Target, the ribonuclease VapC from Opitutae: MKYLLDTHAAVWALEESPHLSPRVRDLILDRSPADFVIADVTILEVACLIRSSRLPRKEDPVARLEKLCALFLPVRITTQIAWRAASLDWAHRDPADRLICATALEHDLILVTRARKITEWGAVPVFIVFYVKKFSLCFASH

Starting binder, a nanobody: QVQLVESGGGLVQAGGSLRLSCAASGSIASALQAGWYRQAPGKQRELVAAIDDDGNTNYADSVKGRFTLSRDNAKNTVYLQMNSLKPEDTAVYYCNVINGRAYWGQGTQVTVSS

Predicted complex (target, then binder):
């Protein structure tokens, strides 16, 4: 069974973020690019994150996007995926999330995500990325 | 290879309770995630609840406050306590375990009569 990373999960793996537990990070990074894939729209979303300075510009932005696609195989948005995305019985209107979920459904992939709107909607099989239990912020704020 | 066996399904009146169990033939102590999905006739399979190896849980909006997911690593078992059952909870319930690969049970029928 292959997995589709949502945009945040892909960024966390690319940046080796502490948002991934060591076990989850090792699962994602120790596999071939064909085992953990991304949707084409994730490439655009990461480009937007780089442009808006939400990700550090450590190197040429296109080279970073090429590293992303070398790490995770991009799955093309097809006409069938586009139609499914438009047709989802889901009130959430974000086109990127709809395309990512439609890609997972069309290719029978398990979506790696922390997005509550996706996991609580529940129509896509998921591998949920829960927060890492450190002393850190999320529990301190209640 | 891990085999998953669901039990605890059946017929119950609306407002009633059931407890589903998912017993694994191999160790699930190291499973990264376990959970339950359901599929009603003519509908897409949907996530009901998931629990990770640290005990963090996620519930579908339609079941929040009524269903409770837990795991007992010593017994290699995942439980779904279903309270205040409604006719729309009628479905086949599937256990899922993720431990590098994803494993699925064969499902157990839950029928809630009005």
């Amino acid at each position: 069974m292959k997995y589709l990373l949502d945009t945040h999960a892909a960024v966390w793996a690319l940046e080796e973020s502490p948002h991934l537990s060591p076990r989850v990070r090792d699962l994602i990074l120790d596999r071939s690019p064909a085992d953990f894939v991304i949707a084409d729209v994730t490439i655009l979303e990461v480009a937007c994150l780089i442009r808006s300075s939400r990700l550090p510009r450590k190197e040429d932005p296109v080279a970073r996007l090429e590293k992303l696609c070398a790490l995770f195989l991009p799955v093309r948005i097809t006409t069938q995926i586009a139609w499914r995305a438009a047709s989802l019985d889901w009130a959430h209107r974000d086109p990127a999330d709809r395309l990512i979920c439609a890609t997972a459904l069309e290719h029978d992939l398990i979506l790696v995500t922390r997005a509550r709107k996706i996991t609580e909607w529940g129509a896509v099989p998921v591998f949920i990325v829960f927060y890492v239990k450190k002393f850190s912020l999320c529990f301190a704020s209640h | 290879q891990v085999q998953l066996v669901e039990s605890g399904g059946g017929l119950v009146q609306a407002g009633g309770s059931l407890r589903l169990s998912c017993a694994a033939s191999g160790s699930i102590a190291s499973a990264l995630q376990a959970g339950w999905y359901r599929q009603a006739p003519g509908k897409q399979r949907e996530l009901v609840a998931a629990i990770d190896d640290d005990g963090n849980t996620n519930y579908a909006d339609s079941v929040k406050g009524r269903f409770t997911l837990s795991r007992d690593n010593a017994k290699n078992t995942v439980y779904l306590q279903m309270n205040s059952l409604k006719p729309e909870d009628t479905a086949v319930y599937y256990c899922n375990v993720i431990n590098g690969r994803a494993y699925w049970g064969q499902g157990t029928q839950v029928t809630v009569s009005s």

The binder covers the target's Pro125–Phe130 stretch, around a short strand, and reaches its Tyr3, Arg23 and Thr119. Residues are numbered sequentially along each chain, not by an antibody scheme. All structures and binding effects here are inferred by computation, not observed.

## Mutant 1

In Gln33Met/Asn58Gln/Gly100Ala, the replaced residues hydrogen-bond to the target's Ile128 backbone, Thr119 and Tyr3, respectively. Adding these substitutions should weaken binding. Gln58 keeps its bond, but Met33 cannot, and Ala100 hardly reaches Tyr3. The lost bonds may explain the decline.

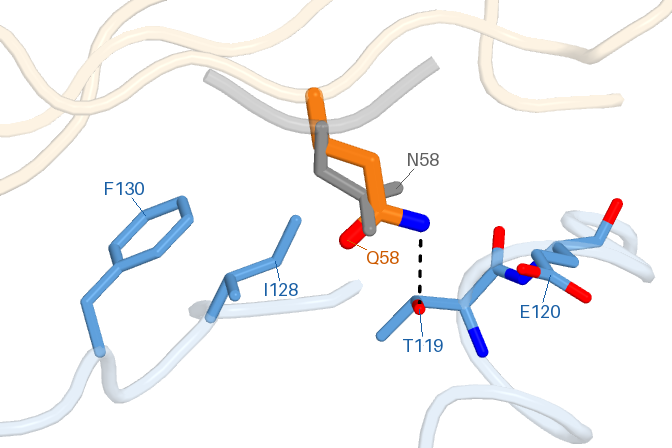
Asn58Gln near target Thr119, Ile128 and Phe130, with the old side chain gray, the new orange and target residues blue. These views use one predicted model apiece and draw its polar contacts as dashes; only those that persist from model to model count as bonds in the text.

## Mutant 2

Asp52Asn/Ile98Val alters residues resting on the target's Phe130 and Phe127, respectively. This variant is predicted to bind more weakly than the parent sequence. Asn52 adds a hydrogen bond to the target's Ile128 backbone, but the shorter Val98 trades Phe127 for Ile110. Packing lost here and nearby may outweigh the gain.

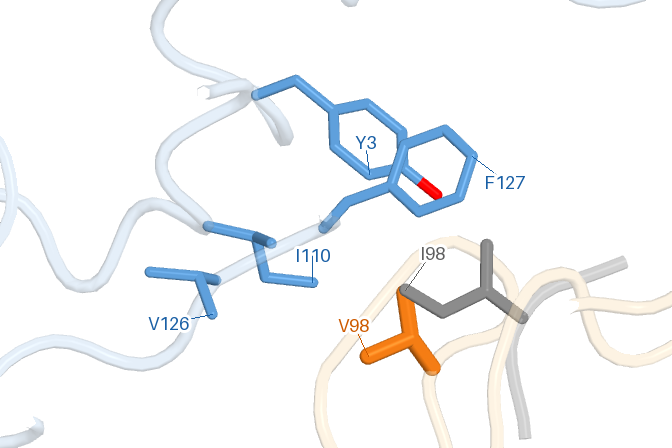
Ile98Val with target Tyr3, Ile110, Val126 and Phe127.

## Mutant 3

Ser30Asp/Asp52Gly changes a serine whose backbone bonds to target Arg23 and the aspartate against target Phe130. The modelled interface is likely worse than the parent's. Both contacts fade, and either loss could be responsible.

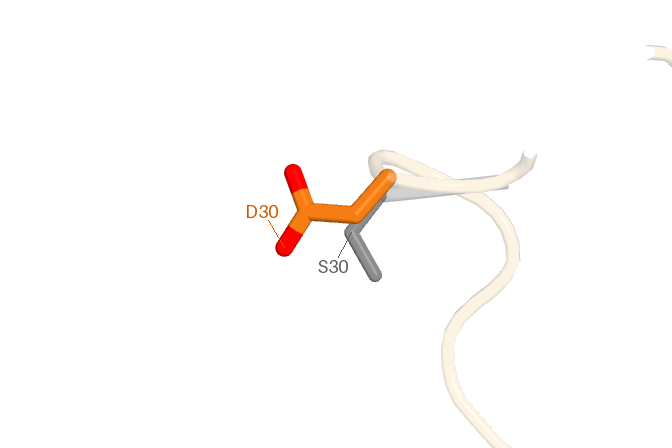
Ser30Asp, with the old binder laid onto the new pose and no target residue close enough to draw.

## Mutant 4

Arg101Glu reverses the charge of a CDR3 residue that only grazes target Tyr3. The modelled variant looks like a better binder. Glu101 forms salt bridges with the target's Lys2 and Arg31, so an acid probably complements a positive patch that arginine could not. It joins the parent sequence.

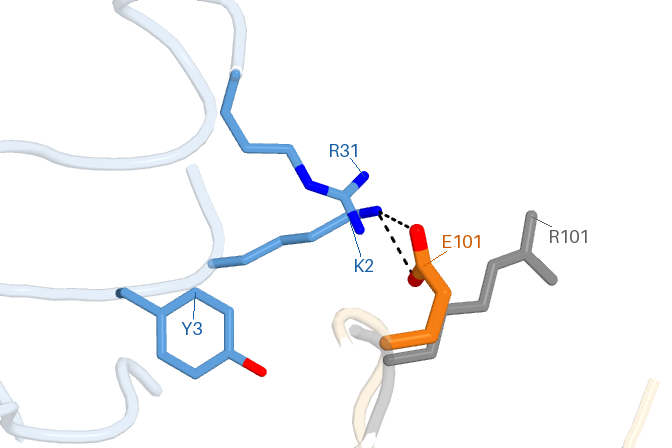
Arg101Glu with target Lys2, Tyr3 and Arg31.

## Mutant 5

Thr57Ile/Gly100Glu replaces a threonine at the fringe of target Phe130 and the glycine bonded to target Tyr3. Adding the pair should make binding far weaker. No reliable pose emerges, so contacts cannot explain the result.

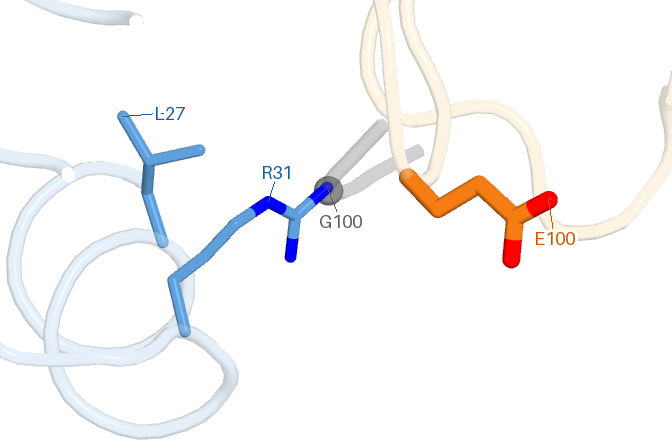
Gly100Glu with target Leu27 and Arg31.

## Mutant 6

Leu32Glu/Gly100Phe changes that glycine and a leucine lying against the target's Arg23 and Phe127. Set against the parent, this is a much weaker predicted binder. Glu32 loses Arg23 despite its opposite charge, and Phe100 loses the Tyr3 bond without gaining firm packing. Either side chain may fit poorly.

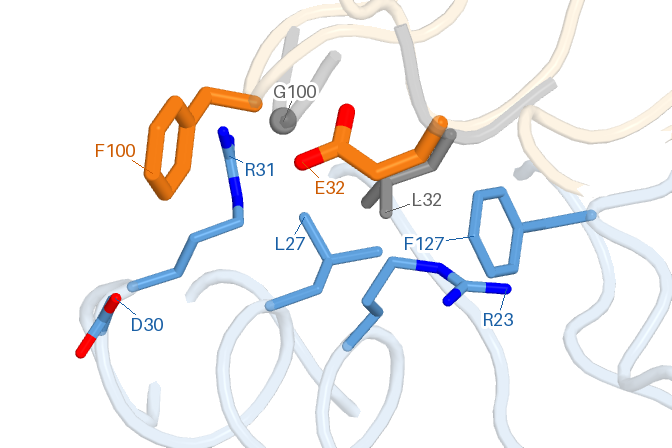
Gly100Phe and Leu32Glu with target Arg23, Leu27, Arg31 and Phe127.

## Mutant 7

Leu32Phe/Asn56Gln/Asn58Gln enlarges the same leucine and two CDR2 asparagines that touch target Phe130, with Asn58 also bonded to Thr119. The computed interface is likely better than the parent's.

Phe32 extends its packing to the target's Val24 and Leu27. Gln56 reaches Lys133 and hydrogen-bonds to the Tyr131 backbone, while Gln58 retains a bond to Thr119. Fuller hydrophobic packing and longer polar reach are plausible causes, though their shares are unknown. All three enter the parent sequence.

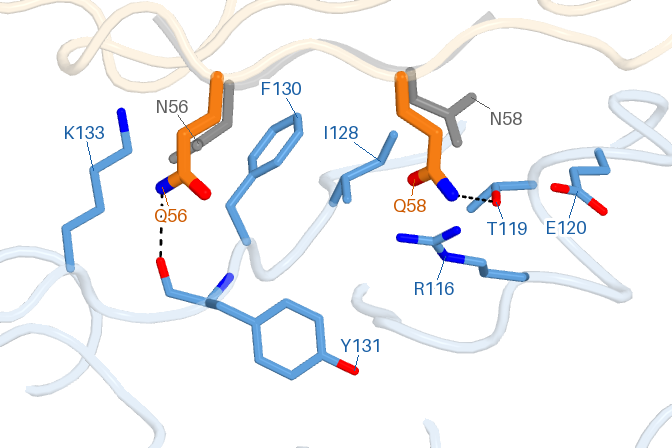
Asn58Gln and Asn56Gln with target Thr119, Ile128, Phe130, Tyr131 and Lys133.

## Mutant 8

Phe32Val/Gln56His/Glu101Ile alters the aromatic ring against target Val24 and Leu27, the glutamine bonded to Tyr131, and the acid paired with Lys2 and Arg31. In the model, it looks like a far worse binder. All those interactions disappear except some packing on Lys2, so the penalty may be shared.

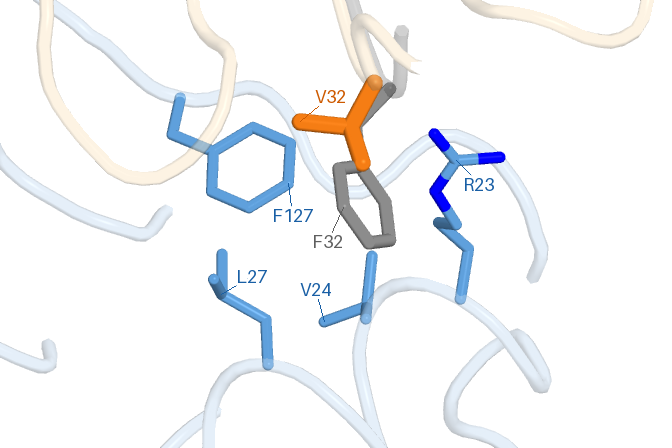
Phe32Val with target Arg23, Val24, Leu27 and Phe127.

## Mutant 9

Phe32Val/Asp53Asn replaces the same ring and an aspartate salt-bridged to target Arg23. These substitutions should weaken binding greatly. Val32 falls short of the target's Val24 and Leu27, and neutral Asn53 scarcely meets Arg23. Both size and charge may matter here.

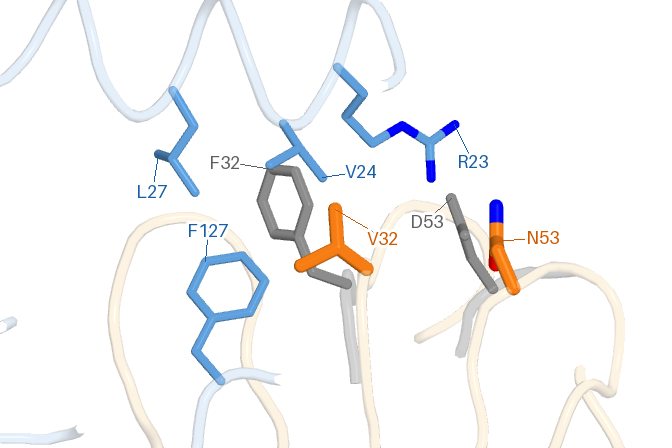
Phe32Val and Asp53Asn with target Arg23, Val24, Leu27 and Phe127.

## Mutant 10

Ser30Thr/Asp52Asn revisits the residues contacting target Arg23 and Phe130. The variant is predicted to bind about as well as the parent, which is retained. Both contacts survive, as suits such conservative changes. This hints that Ile98Val was the costlier substitution in mutant 2, although the backgrounds differ.

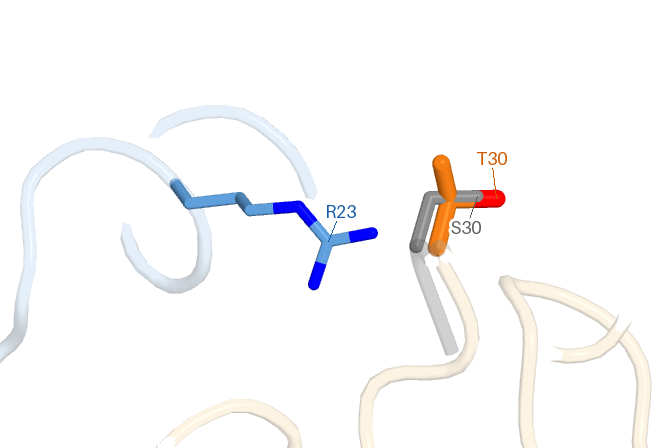
Ser30Thr with target Arg23.

## Mutant 11

Asp53Glu/Asn99Thr changes the acid paired with target Arg23 and a CDR3 residue with no steady target contact. The modelled interface is likely better than the parent's. Glu53 keeps the salt bridge, and its longer chain also packs against Arg23. That may explain the gain, but an indirect effect of Thr99, still out of contact, cannot be excluded. Both join the parent sequence.

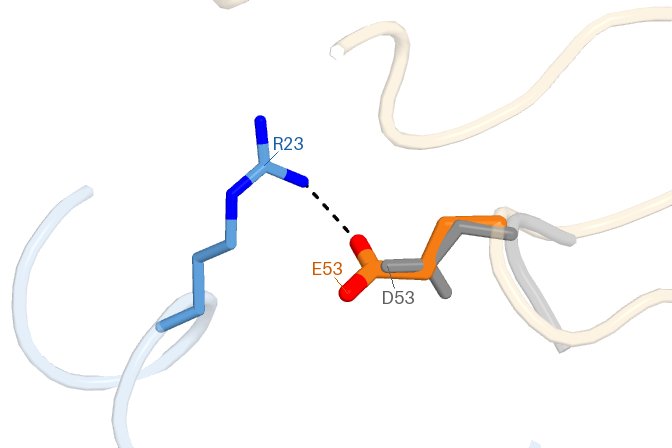
Asp53Glu with target Arg23.

## Mutant 12

Gly100Val adds a branched side chain where the backbone now bonds to the target's Tyr3 and Arg31. The computed variant looks like a far worse binder. Val100 keeps the Tyr3 bond but merely packs against Arg31, and the binder's Glu101 loses its salt bridge to that arginine. Every mutant replacing Gly100 fares worse, suggesting that the loop needs glycine's small size or backbone freedom.

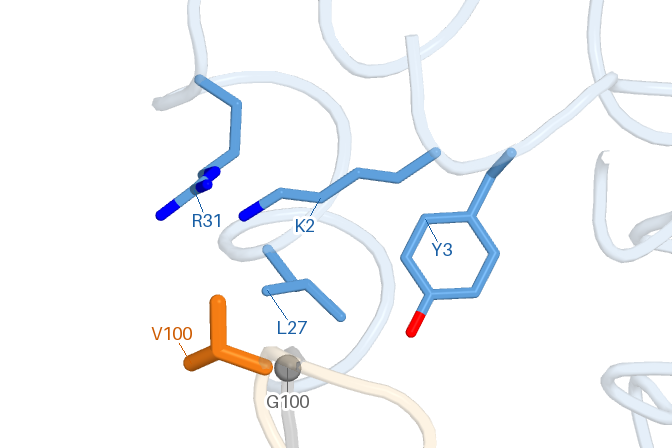
Gly100Val with target Lys2, Tyr3, Leu27 and Arg31.

## Mutant 13

Asp52Leu puts a hydrophobic residue in place of the aspartate against target Phe130. Adding it should make binding much weaker. Leu52 touches both Phe130 and Arg23, but the binder's Ser30 and Gln56 lose their hydrogen bonds, and its Phe32 leaves target Val24. Leucine probably unsettles the neighboring loops, whereas polar asparagine can be tolerated.

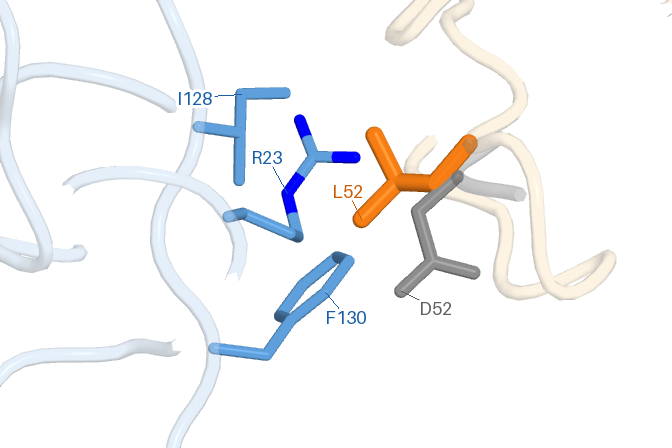
Asp52Leu with target Arg23, Ile128 and Phe130.

## Mutant 14

Ala102Leu enlarges a residue that just brushes the target's Tyr3 and Ile110. It is predicted to be a weaker binder than the parent. Leu102 gains packing on Ile110, but the binder's Gln33 loses a hydrogen bond to the target's Val126 backbone. The extra bulk may shift the binder along the strand.

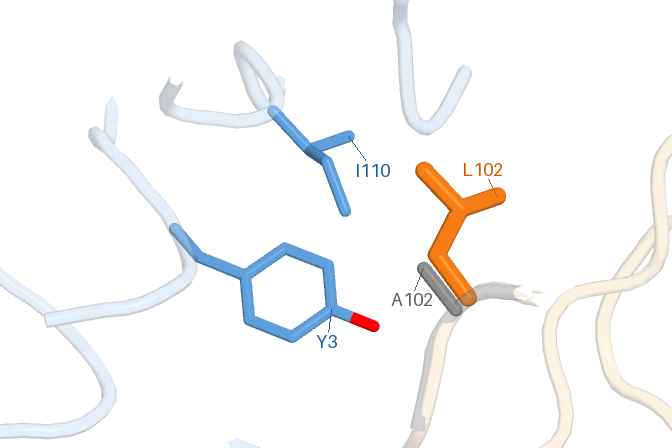
Ala102Leu with target Tyr3 and Ile110.

## Mutant 15

Ser30Ile/Gln56Phe/Thr57Phe replaces residues bonded to the target's Arg23 and Tyr131 and one skirting Phe130. The computed interface is likely worse than the parent's. Ile30 keeps its backbone bond, and Phe57 remains peripheral. Phe56 lies against Phe130 and Tyr131 but gives up the hydrogen bond and the Lys133 contact, possibly a poor exchange.

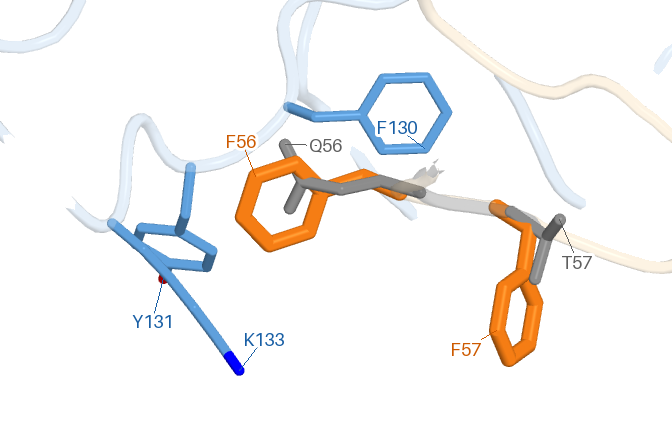
Gln56Phe and Thr57Phe with target Phe130, Tyr131 and Lys133.

## Mutant 16

Ser30Asp/Phe32Leu/Gln56Ile alters residues contacting target Arg23, the Val24/Leu27 patch and Tyr131, respectively. In the model, it looks like a far worse binder. Asp30 keeps the backbone bond, but Leu32 leaves the patch and Ile56 touches only Phe130. These losses echo mutant 8 and probably contribute, though neither is isolated.

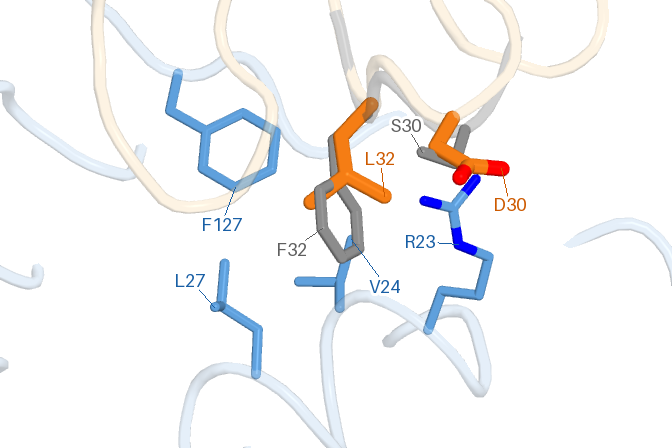
Phe32Leu and Ser30Asp with target Arg23, Val24, Leu27 and Phe127.

## Mutant 17

Ala50Leu enlarges a CDR2 residue in marginal contact with the target's Ile128 and Phe130. The substitution should weaken binding. Leu50 packs against Ile128, apparently displacing the binder's Gln58 from it, while Gln56 loses its bond to target Tyr131 and Glu53 its packing on Arg23. The new contact seems to cost more than it supplies.

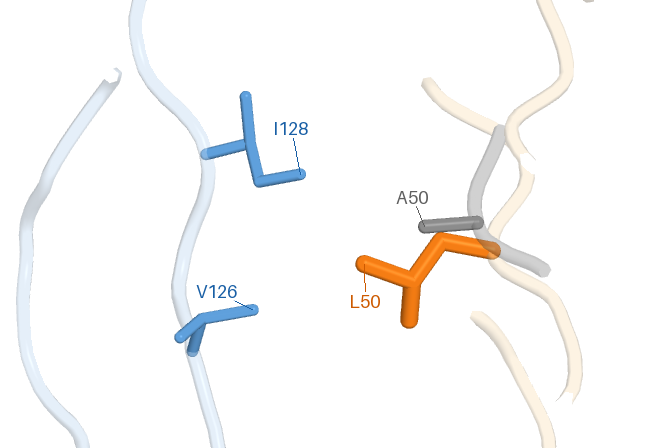
Ala50Leu with target Val126 and Ile128.

## What the target favors

The best design is mutant 11, carrying Leu32Phe/Asp53Glu/Asn56Gln/Asn58Gln/Asn99Thr/Arg101Glu. It is predicted, with a confidently modelled interface, to bind far better than the starting nanobody.

Final sequence: QVQLVESGGGLVQAGGSLRLSCAASGSIASAFQAGWYRQAPGKQRELVAAIDEDGQTQYADSVKGRFTLSRDNAKNTVYLQMNSLKPEDTAVYYCNVITGEAYWGQGTQVTVSS

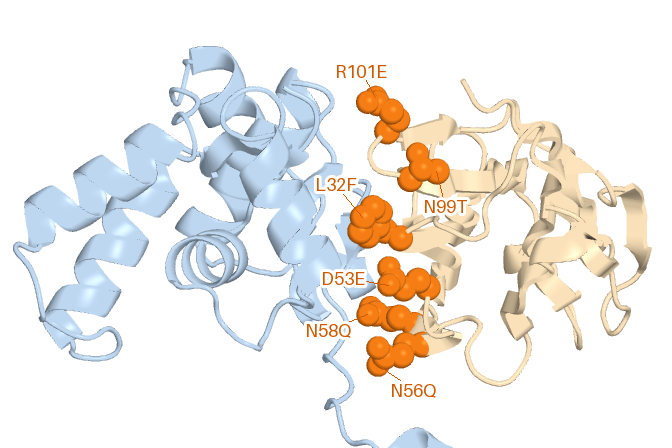
The final complex, with the target pale blue, the binder pale orange and side chains that differ from the start as orange spheres.

The predictions favor acids facing the target's basic residues: Glu101 for Lys2 and Arg31, and Glu53 for Arg23. They favor a large aromatic residue at binder position 32, spanning the target's Arg23, Val24, Leu27 and Phe127, with Ile98 also against Phe127. Along the target's strand and adjoining loop, they favor side chains that both pack and hydrogen-bond to the backbone, as the binder's Gln33, Tyr37 and Gln56 do, while Gln58 bonds to target Thr119. Among these preferences, only Glu101 rests on a single substitution.

The predictions also favor keeping glycine at binder position 100 and a small polar residue at 52. They argue against shrinking Phe32, removing the charges at 53 and 101, or placing leucine at 50, 52 or 102, where new packing comes at the expense of existing hydrogen bonds.